The site on this ketosteroid isomerase-like protein from Burkholderiales posed a largely polar problem. Charged and amide side chains surrounded a few aromatic rings across a helix, a strand and nearby loops, and any polar group that a binder covered would need a partner to replace the water it lost.

Target sequence: MQRLELLRRIYAKDRDALYGNLHMDFVCHTPGSSQIAGSFRGAEGMRWHVQQMQELTGQTFRPRHEDVFMLAGDWATVPVRLAAFRQGKTLDMRAFGIWRFADGLLAEHWEMPVDLAVFDEFWR

Starting nanobody (VHH) sequence: EVQLVESGGGVVQPGGSLRLSCVASRIPFSDDQMAWYRQTPGNQRDWLATIKPGGDTFYADSVKGRFTVSRDNAKNTVYLQMNSLRPEDTALYYCRDNSGGYWGQGTLVTVSS

Predicted complex (target, then binder):
């Protein structure tokens, strides 16, 4: 219940829920070969990564969730739809946010788009 | 304890060149994405260039073709080669460890006749 409520707050864009619950060794991973791909440590790495995506899309980057949170053990998976506009291109794609918990805190995150080639081209 | 120390700033005439260096300590430098930013008084820091651990580079449109970012993992150092400098390039230049979220203190570049 506590983890489900945390995820609901995070996906409702409660920034305090996200940044206030990061493990000290937290890492956010974005796959691919684009300029936004890489690993970003801690609150400051994550905050910059989020800011970069908003700046590149003119504040149009909007992951939308379907109020589905799949939890098992120390793992959670959240189906989302990624939506954004950039340089005349439109992103509209299924992805999965994957979270690992450690010591009751968010320890790792992956954003896994279903079509990495299209994802990379959007962020080019 | 983490330190990013920029150097190489100074005064240069329009059309001139400068090479900035940023020496990093106490980060996993060879694993980290590094970047350069600049800031003028009263404005937010502007992103200029990014270099990934594997060497891939990305540039803001305002500097593409004039600035080149590079890295030397053996020296924990990232560089910014700035060519064809303009008065508009006058700013405080910052190194950033994007992966770890750390900033350097900045080095001043002044482009004036």
């Amino acid at each position: 219940m506590q983890r489900l409520e945390l995820l609901r707050r995070i996906y409702a864009k409660d920034r305090d829920a996200l940044y206030g619950n990061l493990h000290m060794d937290f890492v956010c991973h974005t796959p691919g070969s684009s300029q936004i791909a890489g690993s970003f440590r801690g609150a400051e790495g994550m905050r910059w990564h989020v800011q970069q995506m908003q700046e590149l899309t003119g504040q149009t980057f909007r992951p939308r969730h379907e109020d589905v949170f799949m939890l098992a053990g120390d793992w959670a998976t959240v189906p989302v739809r990624l939506a954004a506009f950039r340089q005349g291109k439109t992103l509209d794609m299924r992805a999965f946010g994957i979270w690992r918990f450690a010591d009751g805190l968010l320890a790792e995150h992956w954003e896994m788009p279903v079509d990495l080639a299209v994802f990379d081209e959007f962020w080019r | 304890e983490v330190q990013l120390v920029e150097s190489g700033g100074g005064v240069v005439q329009p059309g001139g060149s400068l090479r900035l260096s940023c020496v990093a300590s106490r980060i996993p430098f060879s694993d980290d994405q590094m970047a350069w930013y600049r800031q003028t008084p009263g404005n937010q820091r502007d992103w200029l260039a990014t270099i990934k651990p594997g060497g891939d580079t990305f540039y803001a449109d305002s500097v593409k073709g004039r600035f080149t970012v590079s890295r030397d993992n053996a020296k924990n150092t990232v560089y910014l080669q700035m060519n064809s400098l303009r008065p508009e390039d006058t700013a405080l230049y910052y190194c950033r460890d994007n992966s770890g979220g750390y900033w350097g203190q900045g080095t001043l570049v002044t482009v004036s006749s």

All structures and outcomes described here were computed predictions, not laboratory measurements. Residues were numbered sequentially along each chain, without an antibody scheme. Each mutant was made from, and compared with, the best design so far, called the reference. The first reference was the starting nanobody, which could not be placed reliably on the target.

## Mutant 1: D56R

The CDR2 substitution D56R ranked worse and was dropped. It replaced a short acidic side chain with a long basic one, but neither design had a dependable pose, so contacts could not explain the result.

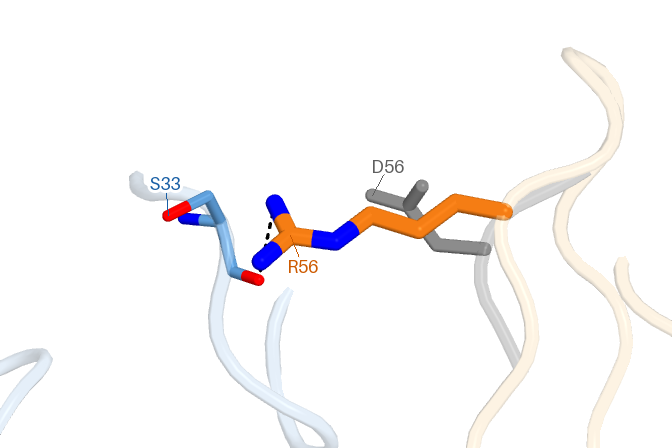
D56R near target Ser33, with the old side chain in gray, the new one in orange and the target in blue. The close-ups each come from a single predicted structure, whose polar contacts are dashed; the text counts only contacts that most of the models share.

## Mutant 2: G54N

G54N, also in CDR2, left the ranking about the same. Exchanging a flexible glycine for a small amide did not settle the binding mode, and the starting design remained the reference.

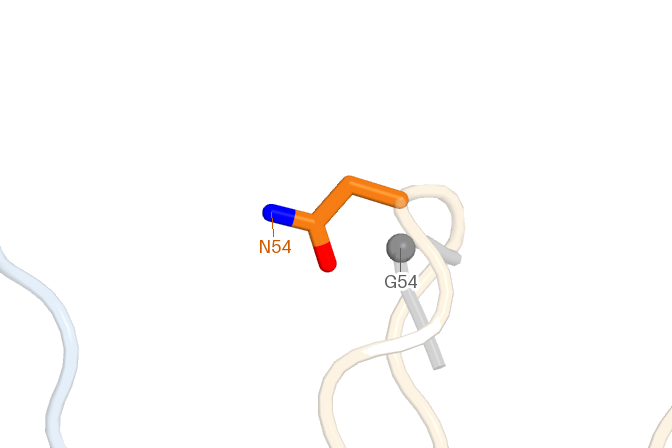
G54N, with no target residue close enough to be drawn.

## Mutant 3: K52R, R96V, S99G

Combining K52R in CDR2 with R96V and S99G in CDR3 gave far higher predicted affinity. A defined pose emerged, in which binder Arg52 hydrogen-bonded to the backbone of target Gly32 and binder Gly99 bonded backbone to backbone with target Arg41. Binder Val96 made no consistent contact.

Arginine offers more hydrogen-bond donors than lysine, which may have suited the target loop, and removing the charge at position 96 may have helped CDR3 settle. No single substitution could be credited, and all three passed into the new reference.

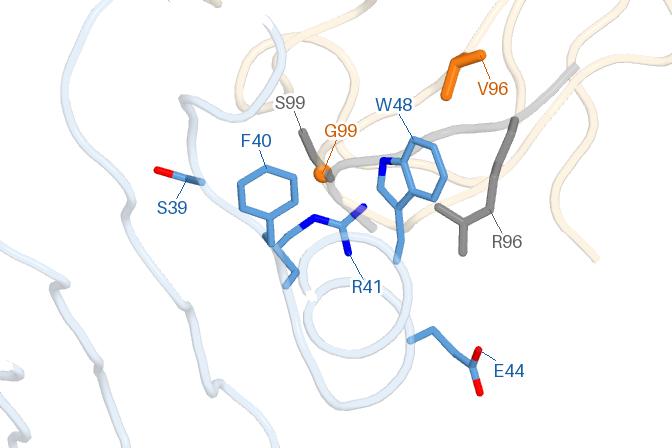
S99G and R96V with target Ser39, Phe40, Arg41, Glu44 and Trp48.

## Mutant 4: D32N

With D32N in CDR1, the design ranked better. Binder Asp32 had formed a salt bridge with target Arg41, whereas Asn32 formed a hydrogen bond to it. The backbone of binder Asn98 also gained a hydrogen bond to target Trp48. A neutral amide plausibly kept the link to the arginine at a lower cost in shedding water. D32N was carried forward.

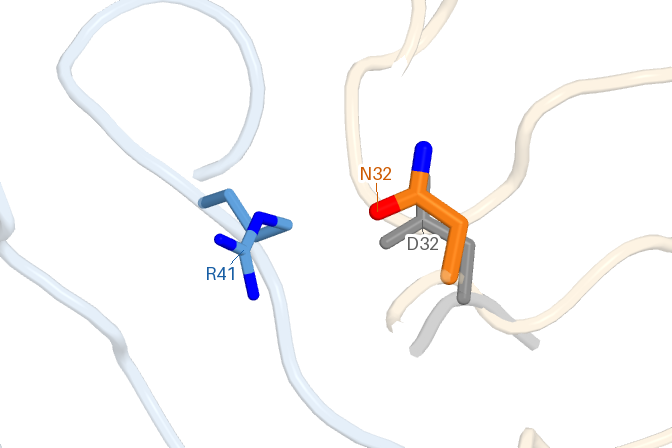
D32N beside target Arg41.

## Mutant 5: G99T

Predicted affinity was higher with G99T in CDR3. Binder Thr99 kept the backbone bond to target Arg41, added a hydrogen bond to the backbone of target Ser39, and rested against both residues. Binder Gly100 gained a backbone-to-backbone bond with target Gly45, while binder Asn98 lost its backbone bond to target Trp48. A short hydroxyl side chain appeared well suited to the exposed edge of the strand. This mutant became the reference.

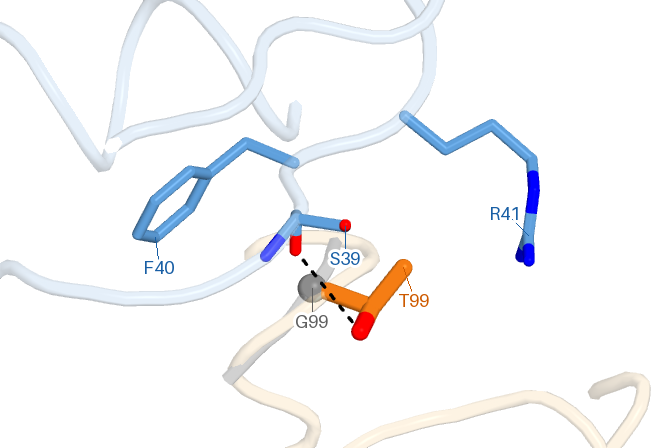
G99T with target Ser39, Phe40 and Arg41.

## Mutant 6: Q33Y

The CDR1 mutant Q33Y ranked far worse and was discarded. Binder Gln33 had lain against target Gly38 and hydrogen-bonded to the backbone of target Ser39. With tyrosine, no reliable pose remained, perhaps because a rigid ring could not fit so close to the target's main chain.

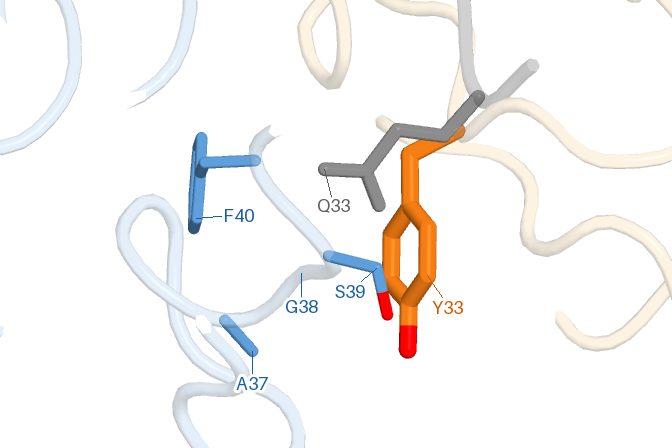
Q33Y with target Ala37, Gly38, Ser39 and Phe40.

## Mutant 7: N32S, T99N, Y102K

Together, N32S in CDR1 and T99N and Y102K in CDR3 made predicted affinity far lower. Binder Ser32 only grazed target Arg41, losing the hydrogen bond, and binder Asn99 kept threonine's hydrogen bonds but not its packing. Binder Lys102 packed against target Glu44 and formed a salt bridge, where tyrosine had made only slight contact.

Elsewhere, binder Gln33 left target Gly38 and Ser39 for the backbone of Gln35, and binder Tyr37 lost its bond to target Gln52. Binder Pro28 and Trp47 gained packing against target Arg41 and Leu56, respectively. The gains apparently did not offset a looser hold on the strand, although the substitutions' separate effects were unknown. None was kept.

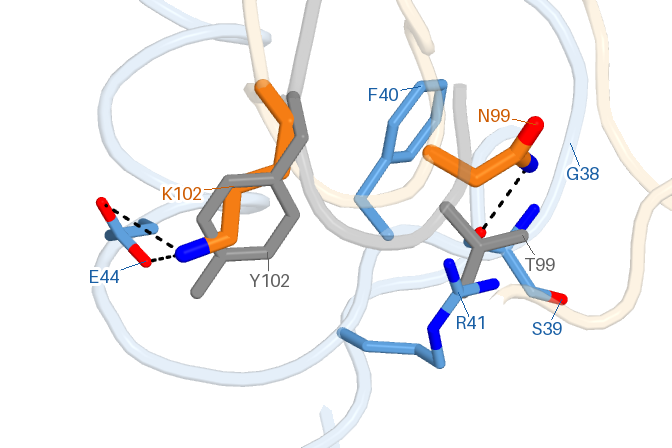
T99N and Y102K with target Gly38, Ser39, Phe40, Arg41 and Glu44.

## Mutant 8: T99S

T99S in CDR3 ranked about level with the reference, which kept threonine. Binder Ser99 preserved the hydrogen bonds to target Ser39 and Arg41 and the packing against Arg41, losing only that against Ser39. The hydroxyl therefore seemed to matter more than the methyl group. Since serine was the starting residue, the result also suggested that S99G had not driven the gain in mutant 3.

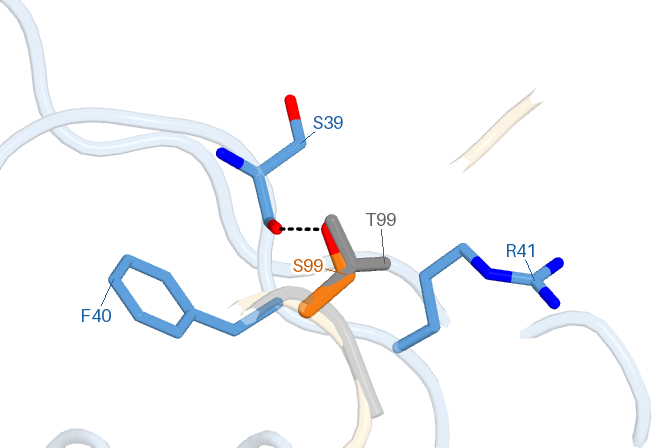
T99S with target Ser39, Phe40 and Arg41.

## Mutant 9: N32L

N32L in CDR1 lowered predicted affinity sharply and was rejected. Leucine is close to asparagine in size but cannot hydrogen-bond through its side chain, and it made no lasting contact with target Arg41 or its neighbours. The bonds from binder Thr99 to target Ser39 and from binder Gly100 to target Gly45 also disappeared, suggesting that the polar contact in CDR1 helped to position CDR3.

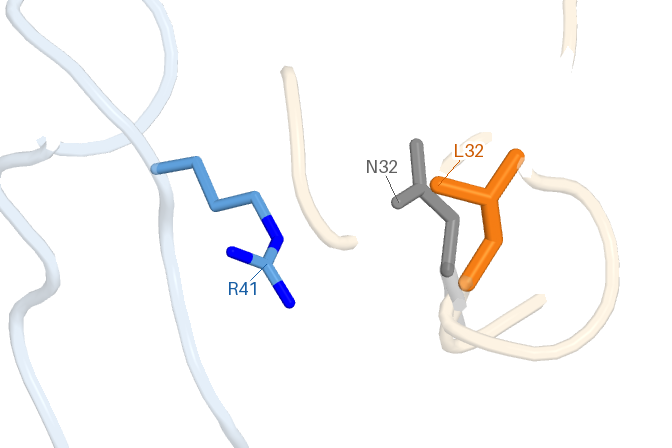
N32L beside target Arg41.

## Mutant 10: N98F

Introducing N98F into CDR3 produced a far worse ranking. Binder Asn98 had hydrogen-bonded to target Trp48. Phe98 instead pressed against target Gln35, Trp48, Gln52 and Leu56, with its backbone bonding to Trp48 and Gln52.

The pose shifted as well. Binder Tyr37 gained a bond to target Glu55, but binder Asn32 lost its bond to target Arg41, and binder Gln33 moved from target Gly38 and Ser39 to Gln35. Accommodating the ring probably pulled CDR1 off the strand, outweighing the added packing. Asn98 was retained.

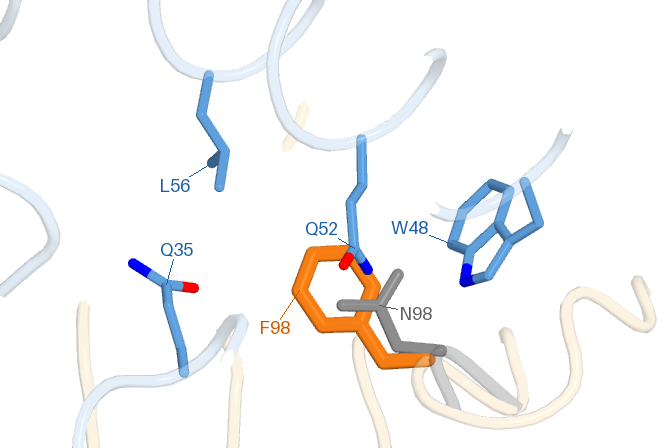
N98F with target Gln35, Trp48, Gln52 and Leu56, the old binder laid onto the new pose.

## Mutant 11: T99Y

The CDR3 substitution T99Y ranked far worse and was not adopted. Binder Thr99 had fitted closely against target Ser39 and Arg41, whereas the mutant could not be placed with confidence. Tyrosine carries its hydroxyl at the end of a large ring, probably too far out to make the same bond.

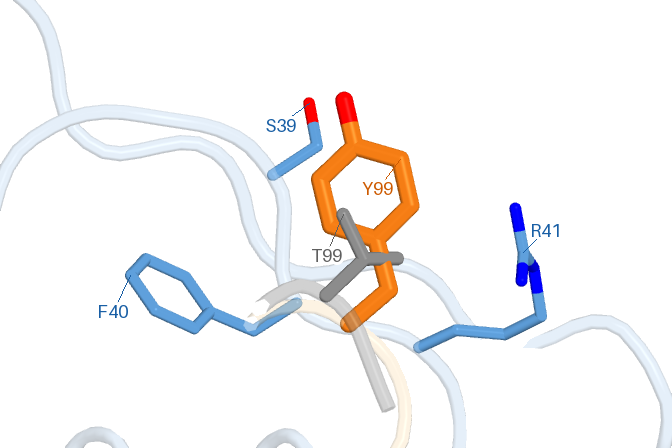
T99Y laid onto the earlier design's pose, with target Ser39, Phe40 and Arg41.

## Mutant 12: R52K, G54N, N98Q

Predicted affinity was far lower when R52K and G54N in CDR2 were combined with N98Q in CDR3. In the reference, binder Arg52 bonded to target Gly32 and binder Asn98 to target Trp48, while binder Gly54 had no stable contact. The mutant lacked a defined pose. Even conservative exchanges at 52 and 98 could have upset hydrogen-bond geometry, but the cause was not isolated, and G54N had been neutral only in a design that already lacked a pose. The reference stood.

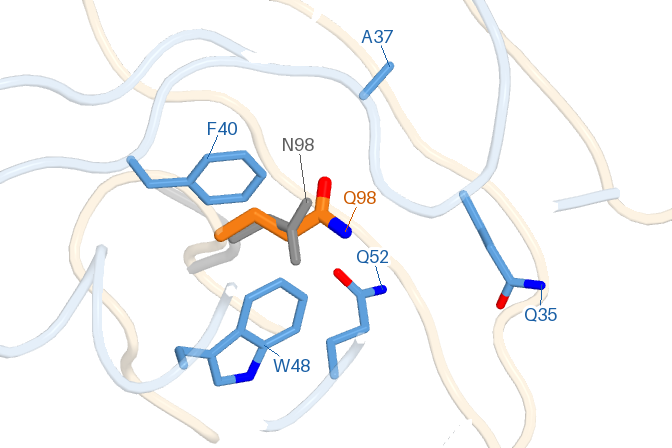
N98Q with target Gln35, Ala37, Phe40, Trp48 and Gln52.

## Mutant 13: G101L

G101L in CDR3 ranked far worse and was set aside. Binder Gly101 had only brushed target Glu44, Gly45 and Trp48, yet leucine left the binding mode unresolved. Glycine may have been needed to leave room for the helix or to permit a particular turn in the loop.

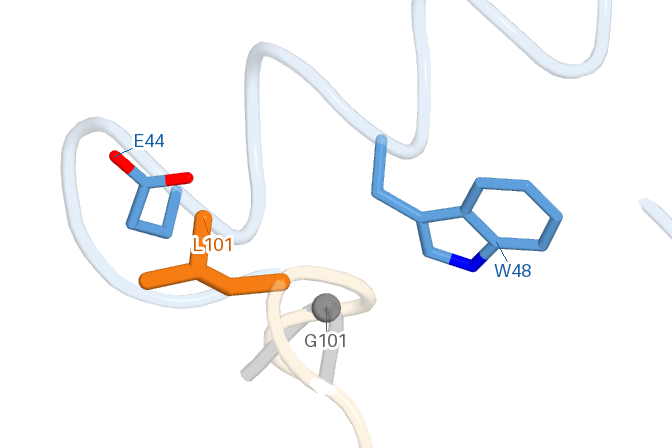
G101L laid onto the earlier design's pose, with target Glu44 and Trp48.

## Mutant 14: T99M

With T99M in CDR3, predicted affinity fell steeply. The contacts of binder Thr99 with target Ser39 and Arg41 gave way to an uncertain pose. Methionine is flexible, but its length and lack of a hydroxyl probably made it a poor partner for the strand edge. Threonine stayed.

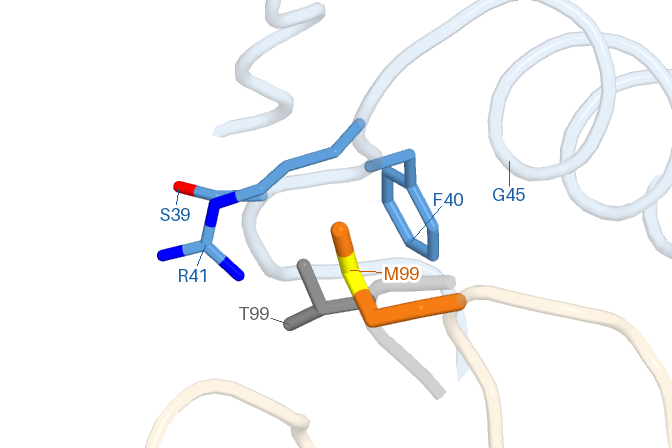
T99M with target Ser39, Phe40, Arg41 and Gly45.

## Mutant 15: D31S, T99I, G100K

The mutant carrying D31S in CDR1 with T99I and G100K in CDR3 ranked far worse and was discarded. It had no trustworthy pose. Previously, binder Asp31 had lightly touched target Arg41, binder Thr99 had held the strand, and binder Gly100 had bonded to target Gly45. Isoleucine kept threonine's branching without its hydroxyl, and lysine may have crowded the helix, but these effects could not be separated from that of D31S.

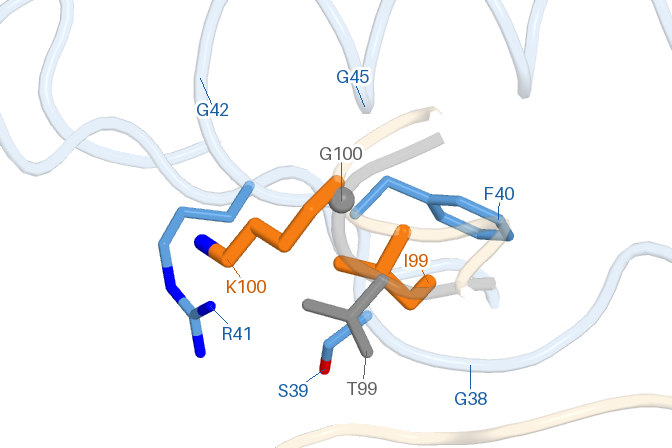
T99I and G100K laid onto the earlier design's pose, with target Gly38 through Gly42 and Gly45.

## Mutant 16: F58L

F58L in CDR2 left predicted affinity essentially unchanged. Leucine lay against target Ser33 as phenylalanine had, so this contact did not seem to require an aromatic ring. Binder Gln33 lost its hydrogen bond to the backbone of target Ser39 without evident cost. The reference kept Phe58.

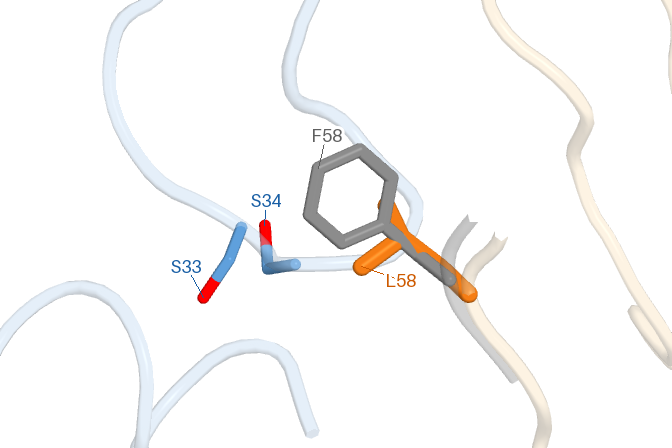
F58L with target Ser33 and Ser34.

## The best design

Mutant 5 was the best design overall and ranked far better than the start, from which it differed by D32N, K52R, R96V and S99T. Its interface was predicted with confidence.

Final sequence: EVQLVESGGGVVQPGGSLRLSCVASRIPFSDNQMAWYRQTPGNQRDWLATIRPGGDTFYADSVKGRFTVSRDNAKNTVYLQMNSLRPEDTALYYCVDNTGGYWGQGTLVTVSS

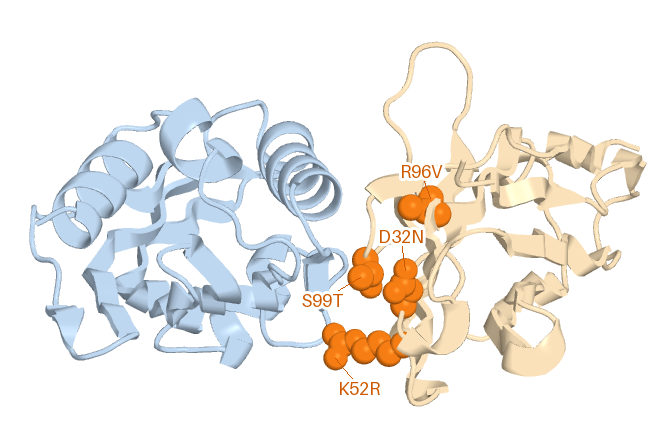
The final complex, with the target in pale blue, the binder in pale orange and the side chains that differ from the start as orange spheres.

## What the predictions favored

The predictions favored compact polar side chains along the target strand from Ser39 to Arg41. Binder position 99 did best with threonine or serine, position 32 with asparagine, and position 33 with glutamine rather than tyrosine. Against the helix, the preferred CDR3 had Asn98 bonding to target Trp48, with glycines at 100 and 101. In CDR2, Arg52 reached the backbone of target Gly32, though it was never varied alone, and position 58 accepted either phenylalanine or leucine.

Framework residues, also never varied, completed the modelled interface. Binder Tyr37 and Trp103 lay against target Trp48, binder Trp47 met target Gln35, and binder Gln44 and Arg45 engaged target Glu55. Binder Asp61 paired with target Arg124, despite the like charge of binder Lys64 nearby.

The changes to avoid were large side chains at 99 or 101, aromatic rings at 33 or 98, and a hydrophobic residue at 32. Extra packing or a new salt bridge did not raise predicted affinity when it came with a looser hold on the strand.